Designing an antibody Fv against a Fictibacillus SpoVT-AbrB protein

The target is a SpoVT-AbrB domain-containing protein from Fictibacillus: MKIEINKKYCNEKGYFYLPAVWREEFSLQSGQAVQFLVDGENIMISKNQNKPKKRIIGKRGMLTIPHHIRMKLNHKLYRIFILQMEEKILLTPIL

The starting Fv, with heavy (HC) and light (LC) chains each numbered sequentially: VH: EVQLVESGGGLIQPGGSLRLSCAASGLTISDYAMSWVRQAPGKGLEWVSVLRVSGRTFYAGSVKGRFTISRDNSKNTLYLQMNSLRAEDTAVYYCARESSYYDEVVWGQGTTVTVSS VL: DIQMTQSPSSLSASVGDRVTITCRASQSINVALNWYQQKPGKAPKLLIYAANKLQSGVPSRFSGSGSGTDFTLTISSLQPEDFATYYCQQYNSPKLYTFGPGTKVDIK

Predicted complex (target, then binder):
């Protein structure tokens, strides 16, 4: 089940803020690491397990998308979905 | 083919304990969030508990402190340990594999628990 | 907790009728709403997800609408196999799901 949040990801900026309620729910406080999976035009973000390509969540929940992923993306704006049961964040392009 | 089969229901006295099982086939249970949902006779559906992929657990207020959701990955089986049973716990209990990014929700057929008052 | 209500609690209708069932949430749930169909002795079947998206294999006579607090399930032309109880279910809460109390549809 997907929950869309009221924020968009702009690929020209390369970051977005994860709302506090979802940071708390997923144990993704500042200093926690996330990993990325590219699936077609989508980006899946989850708590880092055993992946070397990671990013650290910044102050106020800032999530920075790695440059090599941004280079693969064909769209300017992305919707941000919460996959509550999987404890993941999904970015999907706005067409 | 994905299937969920519940078992372990029966007749029990108030204050008693039961453990429900949900055997999964055609899926690896640890890859999904798993839920228990119950339905009292002639009543609606009530969410009971969820075990997320991370291993985090959540409970409805009516069962918190009395029920425990768990899984055994080697047996590919979900459990619901029900303690301090009450008459209002009488219901059909369904297990469900929650929907994911790739996969739709799957329901079991249910197992009946009767707590005689 | 997010409370869910449904209206009506029951109805009777003829084959071919247009049937409308409503669901209300106690606070905004955006579009985080499922509709389930349940027949006696059977597990619930998902019909509609995200308020208005038709689940695979569900007949096109079923449709959903609404956002925020007010939602509608519509059956455009009632069939004999549509005798069932219909439940809405919210999934907007971080920790808790809630179901509506159900709407029983009888075919006359």
């Amino acid at each position: 089940m997907k929950i869309e949040i009221n924020k968009k990801y702009c690929n020209e900026k390369g970051y977005f803020y994860l709302p506090a309620v979802w940071r708390e729910e997923f144990s993704l406080q500042s200093g926690q690491a996330v990993q990325f999976l590219v699936d077609g035009e989508n980006i899946m973000i989850s708590k880092n397990q055993n992946k070397p390509k990671k990013r650290i969540i910044g102050k106020r929940g800032m999530l920075t998308i790695p440059h090599h992923i941004r280079m693969k993306l064909n769209h300017k704006l992305y919707r941000i979905f919460i996959l509550q049961m999987e404890e993941k964040i999904l970015l999907t392009p706005i067409l | 083919e994905v299937q969920l089969v519940e078992s372990g229901g029966g007749l029990i006295q108030p204050g008693g304990s039961l453990r429900l099982s949900c055997a999964a086939s055609g899926l690896t249970i640890s890859d999904y969030a798993m839920s228990w949902v119950r339905q009292a006779p002639g009543k609606g559906l009530e969410w009971v508990s969820v075990l997320r992929v991370s291993g985090r657990t959540f409970y409805a207020g009516s069962v918190k402190g009395r029920f425990t959701i768990s899984r055994d990955n080697s047996k590919n089986t979900l459990y619901l340990q029900m303690n301090s049973l009450r008459a209002e716990d009488t219901a059909v209990y369904y297990c469900a594999r929650e929907s994911s990014y790739y996969d739709e929700v799957v329901w079991g057929q249910g197992t009946t628990v009767t707590v005689s008052s | 907790d997010i409370q869910m209500t449904q209206s009506p609690s029951s109805l009777s209708a003829s084959v071919g009728d247009r049937v409308t069932i409503t669901c209300r949430a106690s606070q905004s749930i955006n579009v985080a709403l499922n509709w389930y169909q349940q027949k006696p002795g059977k597990a619930p079947k998902l019909l509609i997800y995200a308020a208005n998206k038709l689940q695979s294999g569900v007949p096109s006579r079923f449709s959903g609408s609404g956002s925020g607090t007010d939602f509608t399930l519509t059956i455009s032309s009632l069939q004999p196999e549509d005798f069932a109880t219909y439940y809405c279910q919210q999934y907007n809460s971080p920790k808790l799901y809630t179901f509506g109390p159900g709407t029983k549809v009888d075919i006359k």

Nothing here has been measured; every structure and outcome is a prediction.

The first round tries HC p.Ala33Phe in CDR-H1, where the alanine rests against target Met85. The swap is predicted to diminish binding sharply. No reliable complex emerges, but a phenyl ring probably cannot fit where a methyl group already meets the target. The starting Fv remains the working design.

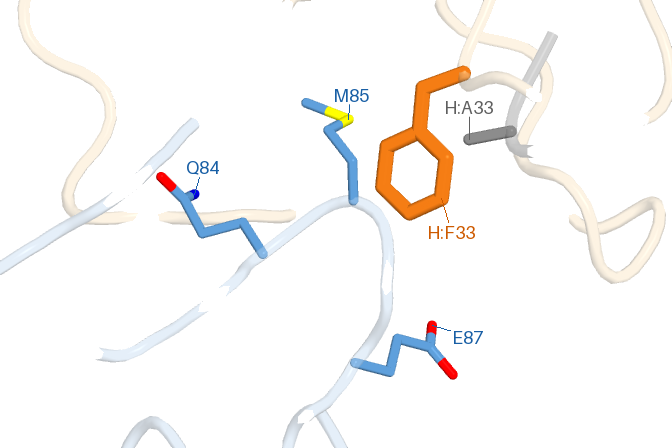
HC p.Ala33Phe near target Gln84, Met85 and Glu87, with the old side chain gray, the new one orange and target residues blue. In every panel, a dashed line is a polar contact in that particular model; the discussion ignores those that don't recur across predictions.

Round two combines HC p.Val53Leu and p.Ser54Pro in CDR-H2 with LC p.Lys95Arg in CDR-L3. The valine grazes target Met85, the serine hydrogen-bonds to target Glu87, and the lysine just reaches target Gln84. Predicted binding is improved, and all three enter the working design. HC Leu53 makes a main-chain hydrogen bond with target Met85 and leans on Glu86, HC Pro54 lies against target Glu87, and LC Arg95 forms a salt bridge with target Glu25. A better-seated loop and the new charge pair may both contribute.

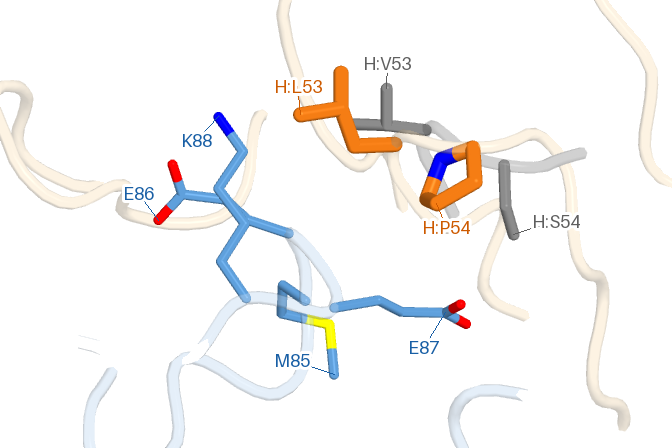
HC p.Val53Leu and p.Ser54Pro beside target Met85, Glu86, Glu87 and Lys88.

Next, LC p.Asn92Leu replaces a CDR-L3 asparagine that skims target Ile3 and Trp22. Predicted affinity is higher, so the swap stays. The leucine nestles against target Ile3 while its backbone hydrogen-bonds to target Gln84. A nonpolar partner probably suits that isoleucine better than an amide does.

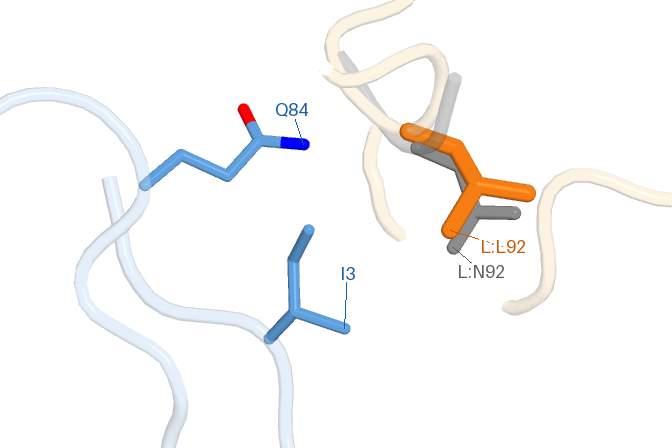
LC p.Asn92Leu with target Ile3 and Gln84.

Round four, LC p.Arg95Asn, changes the arginine paired with target Glu25. The variant is predicted to bind far worse and is dropped. Asparagine finds no lasting contact, and several heavy-chain contacts shift too. It is presumably too short, as well as uncharged, to engage the glutamate.

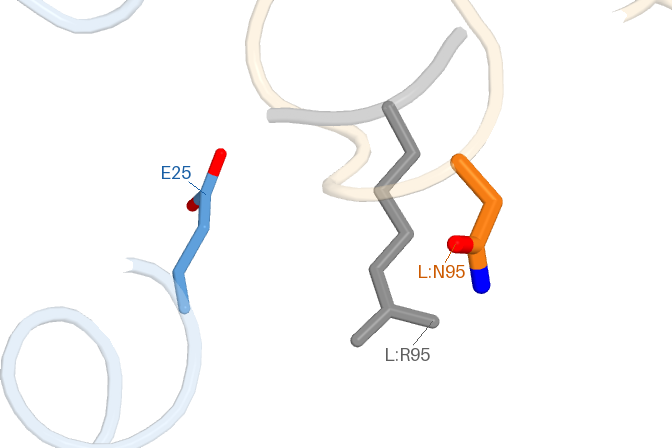
LC p.Arg95Asn with target Glu25.

Round five brings together HC p.Pro54Phe, LC p.Tyr91Leu and LC p.Tyr97Val. The proline touches target Glu87, both CDR-L3 tyrosines touch target Met1, and LC Tyr97 also meets target Met85. The set is predicted to be severely damaging and is discarded. There is no trustworthy pose to inspect; crowding in CDR-H2 or lost aromatic packing could each be responsible.

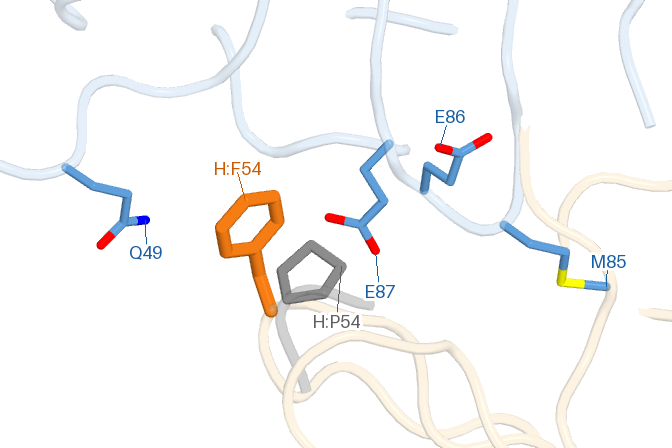
HC p.Pro54Phe near target Gln49, Met85, Glu86 and Glu87.

In round six, HC p.Leu53Thr, HC p.Pro54Ser and LC p.Arg95Lys alter the residues contacting target Met85 and Glu86, Glu87, and Glu25, respectively. Predicted binding is greatly reduced, and the working design stands. The serine regains its hydrogen bond to target Glu87, but the threonine lacks the main-chain bond and the lysine makes no salt bridge. Either loss could matter, and positive charge alone seems insufficient to secure that bridge.

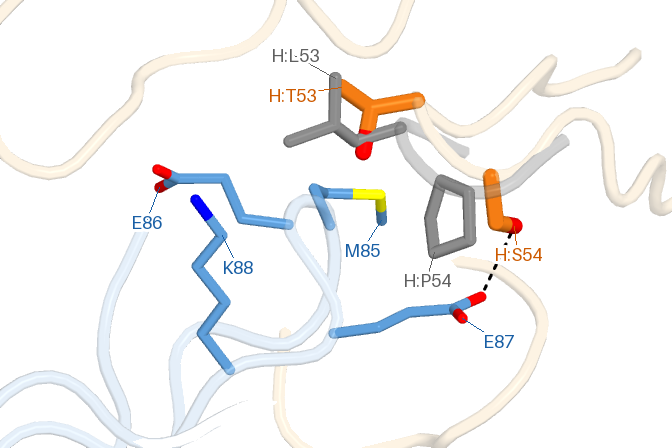
HC p.Leu53Thr and p.Pro54Ser beside target Met85, Glu86, Glu87 and Lys88.

LC p.Arg95Gln then revisits the partner of target Glu25. Predicted affinity is much lower, so arginine stays. Glutamine holds no stable contact, and LC Leu92 slips off target Ile3. Taken with asparagine and lysine, this suggests that the site needs arginine's combination of reach and a charged guanidinium group.

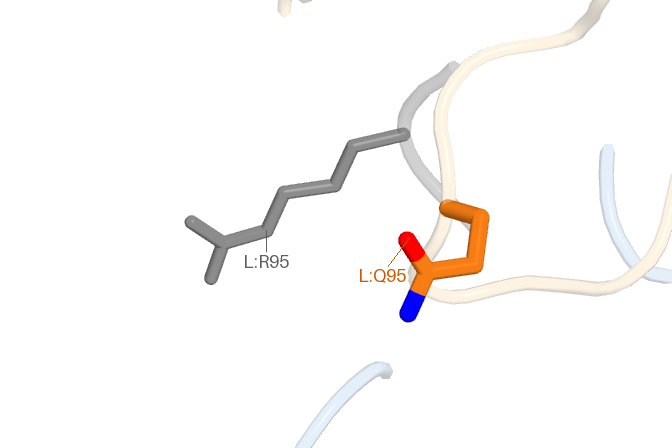
LC p.Arg95Gln, with the old binder overlaid on the new pose and no target residue near enough to draw.

Round eight makes HC p.Asp103Asn in CDR-H3, where the aspartate has no persistent target contact. The swap is predicted to boost binding and joins the working design. Asparagine lies against target Met1 and hydrogen-bonds to the backbone of target Lys2. Its neighbours adjust: HC Ser99 trades a bond to target Met1 for one to Glu86, HC Ser100 takes up the Met1 backbone, and HC Tyr101 and Tyr102 release bonds to target Asn42 and Asp39. The likely advantage is that an amide, unlike a carboxylate, can donate a hydrogen bond.

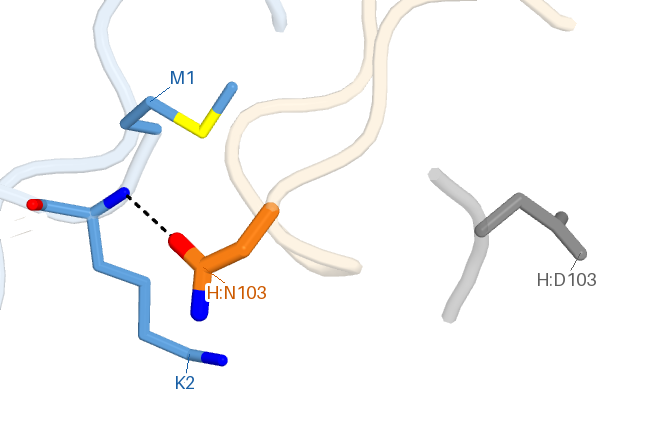
HC p.Asp103Asn with target Met1 and Lys2, the old binder overlaid on the new pose.

Round nine combines HC p.Ser99Thr, p.Ser100Ile and p.Val105His in the same loop. HC Ser99 bonds to target Glu86, HC Ser100 bonds to target Met1, Lys2, Met85 and Glu86, and HC Val105 brushes target Met1. Together the swaps are predicted to diminish binding drastically, and none is kept. No dependable pose results. Disrupting the serines' network is a plausible cause, though no single swap can be blamed.

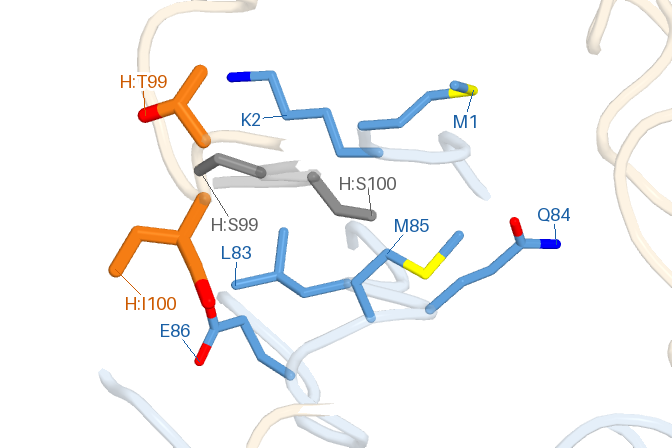
HC p.Ser100Ile and p.Ser99Thr with target Met1, Lys2 and Leu83 through Glu86.

Round ten tries HC p.Leu53Tyr, HC p.Val105Gly and LC p.Tyr91Phe. The leucine engages target Met85 and Glu86, the valine grazes target Met1, and the tyrosine contacts target Met1 and Ile3. This variant is predicted to bind much worse and is set aside. Its placement is uncertain, so contacts cannot distinguish between added bulk, a floppier loop and a missing hydroxyl.

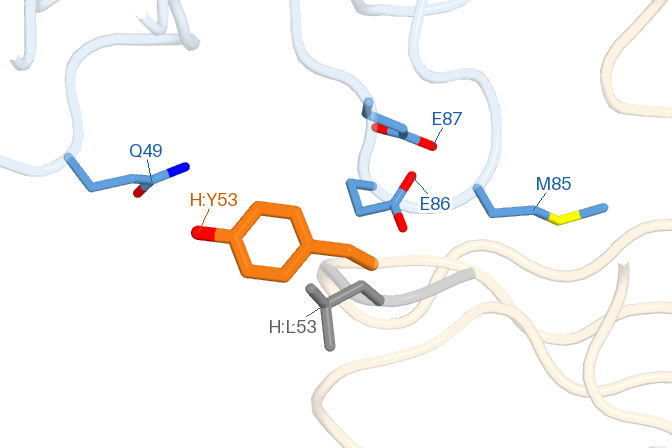
HC p.Leu53Tyr, overlaid on the earlier design's pose, near target Gln49, Met85, Glu86 and Glu87.

HC p.Glu98Phe follows, at a CDR-H3 glutamate lying against target Met85. Predicted binding is essentially unchanged, and the glutamate remains. Phenylalanine touches the same methionine, while HC Arg52 loses its contact there and its salt bridge to target Glu25. Any hydrophobic gain may be offset by those losses.

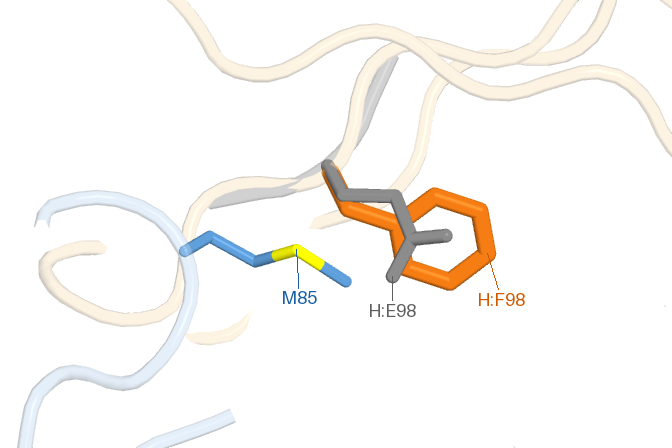
HC p.Glu98Phe with target Met85.

In round twelve, LC p.Pro94Tyr changes a CDR-L3 proline seated on target helix residues Val21, Trp22 and Glu25. It is predicted to be tolerated, without a gain, and is not adopted. Tyrosine covers the same residues and adds a backbone hydrogen bond to target Gln84, but LC Arg95 loses its packing against target Glu25, perhaps an even trade.

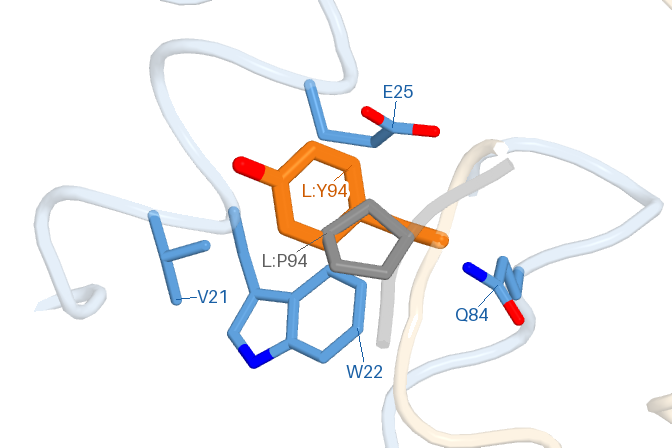
LC p.Pro94Tyr with target Val21, Trp22, Glu25 and Gln84.

LC p.Asn30Thr alters a CDR-L1 residue in glancing contact with target Glu4. Predicted affinity is about the same, leaving the working design as it is. Threonine makes no sustained contact, which suggests that this peripheral position contributes little.

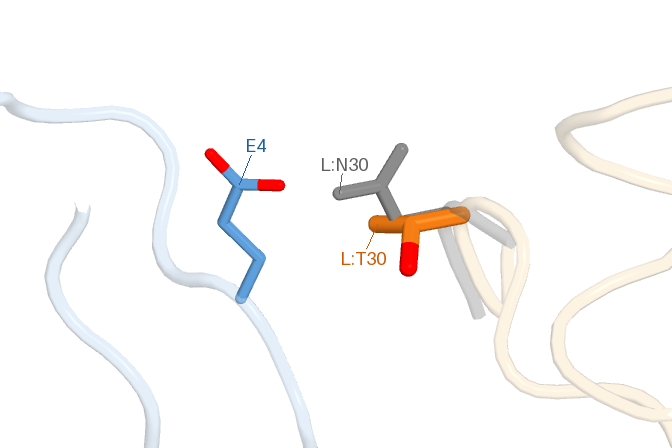
LC p.Asn30Thr with target Glu4.

Round fourteen makes HC p.Ser100Arg. The serine sits against target Met1 and Leu83, with its side chain bonded to the backbones of target Met1 and Met85. The swap is predicted to be highly damaging and is rejected. Arginine forms a salt bridge with target Glu86, but it loses the serine's bonds and approaches the like-charged target Lys88. Apparently one charge pair cannot replace a small hydroxyl fitted between two stretches of backbone.

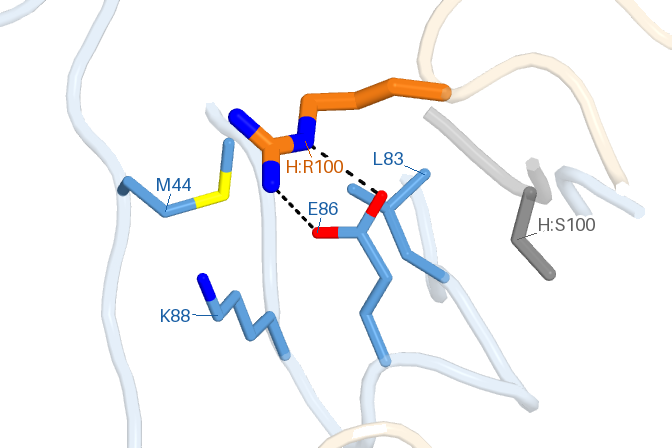
HC p.Ser100Arg with target Met44, Leu83, Glu86 and Lys88, the old binder overlaid on the new pose.

Next comes HC p.Arg56Lys in CDR-H2, where arginine hydrogen-bonds to target Ser27 and pairs with target Glu87. The variant is predicted to bind about equally well and is not carried forward. Lysine keeps both interactions and adds a bond to the backbone of target Glu25, so either cation seems to serve here.

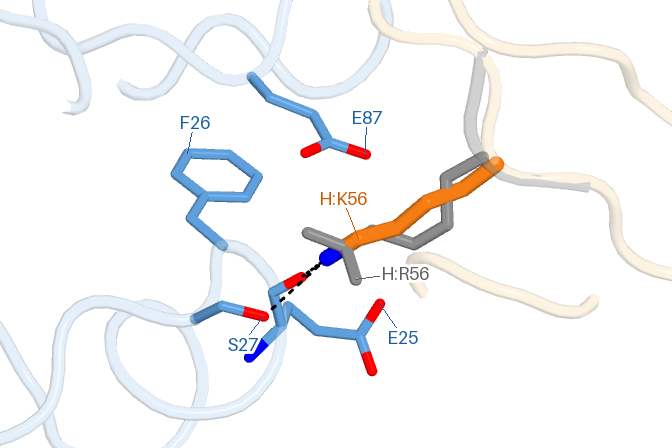
HC p.Arg56Lys with target Glu25, Phe26, Ser27 and Glu87.

Round sixteen, LC p.Tyr49Val, changes a framework tyrosine touching target Met1. Predicted binding is little changed, and the tyrosine stays. Valine still reaches the methionine, with some contacts rearranging elsewhere, so the ring appears dispensable.

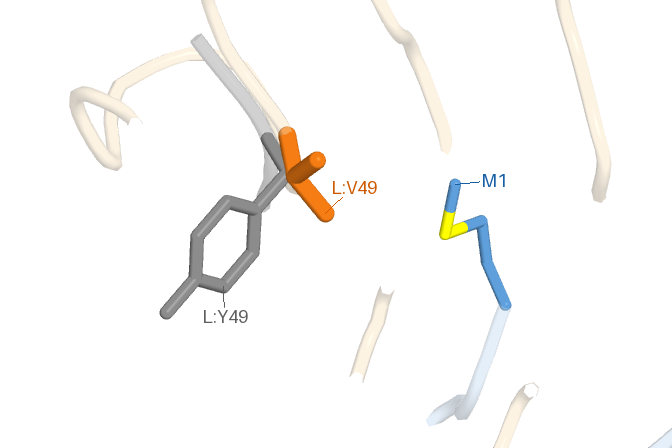
LC p.Tyr49Val with target Met1.

The best design overall is the working design from round eight, which is predicted to bind far better than the start. It carries HC p.Val53Leu, p.Ser54Pro and p.Asp103Asn, with LC p.Asn92Leu and p.Lys95Arg: VH: EVQLVESGGGLIQPGGSLRLSCAASGLTISDYAMSWVRQAPGKGLEWVSVLRLPGRTFYAGSVKGRFTISRDNSKNTLYLQMNSLRAEDTAVYYCARESSYYNEVVWGQGTTVTVSS VL: DIQMTQSPSSLSASVGDRVTITCRASQSINVALNWYQQKPGKAPKLLIYAANKLQSGVPSRFSGSGSGTDFTLTISSLQPEDFATYYCQQYLSPRLYTFGPGTKVDIK

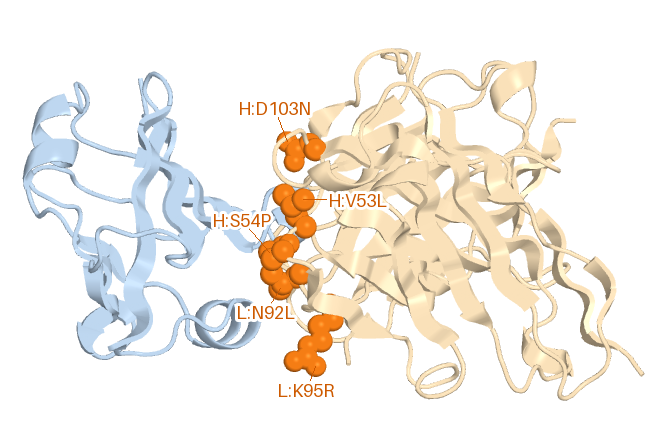
The whole final complex, with the target pale blue, the binder pale orange and side chains that differ from the start as orange spheres.

The predictions favor a binder that holds three parts of this target. At the target's N-terminus, they favor a small hydrogen-bonding serine at HC 100, a neutral amide at HC 103, and leucine at LC 92 against target Ile3, with LC Tyr91 alongside. Around target Met85 to Glu87, they favor a small residue at HC 33 and the close fit of HC Leu53 and Pro54, though neither of those two is tested alone. For the acidic side chains, they favor cations: arginine specifically at LC 95 for Glu25 on the target's helix, and arginine or lysine at HC 56 for target Glu87, with HC Arg52 bridging both glutamates.

HC 98 and LC 30, 49 and 94 each tolerate the one alternative tried, without predicted gain. The predictions argue against bulk at HC 33 or 100, against neutral amides at LC 95, and, less certainly, against combined swaps that put aromatics at HC 53 or 54 while altering the CDR-L3 tyrosines.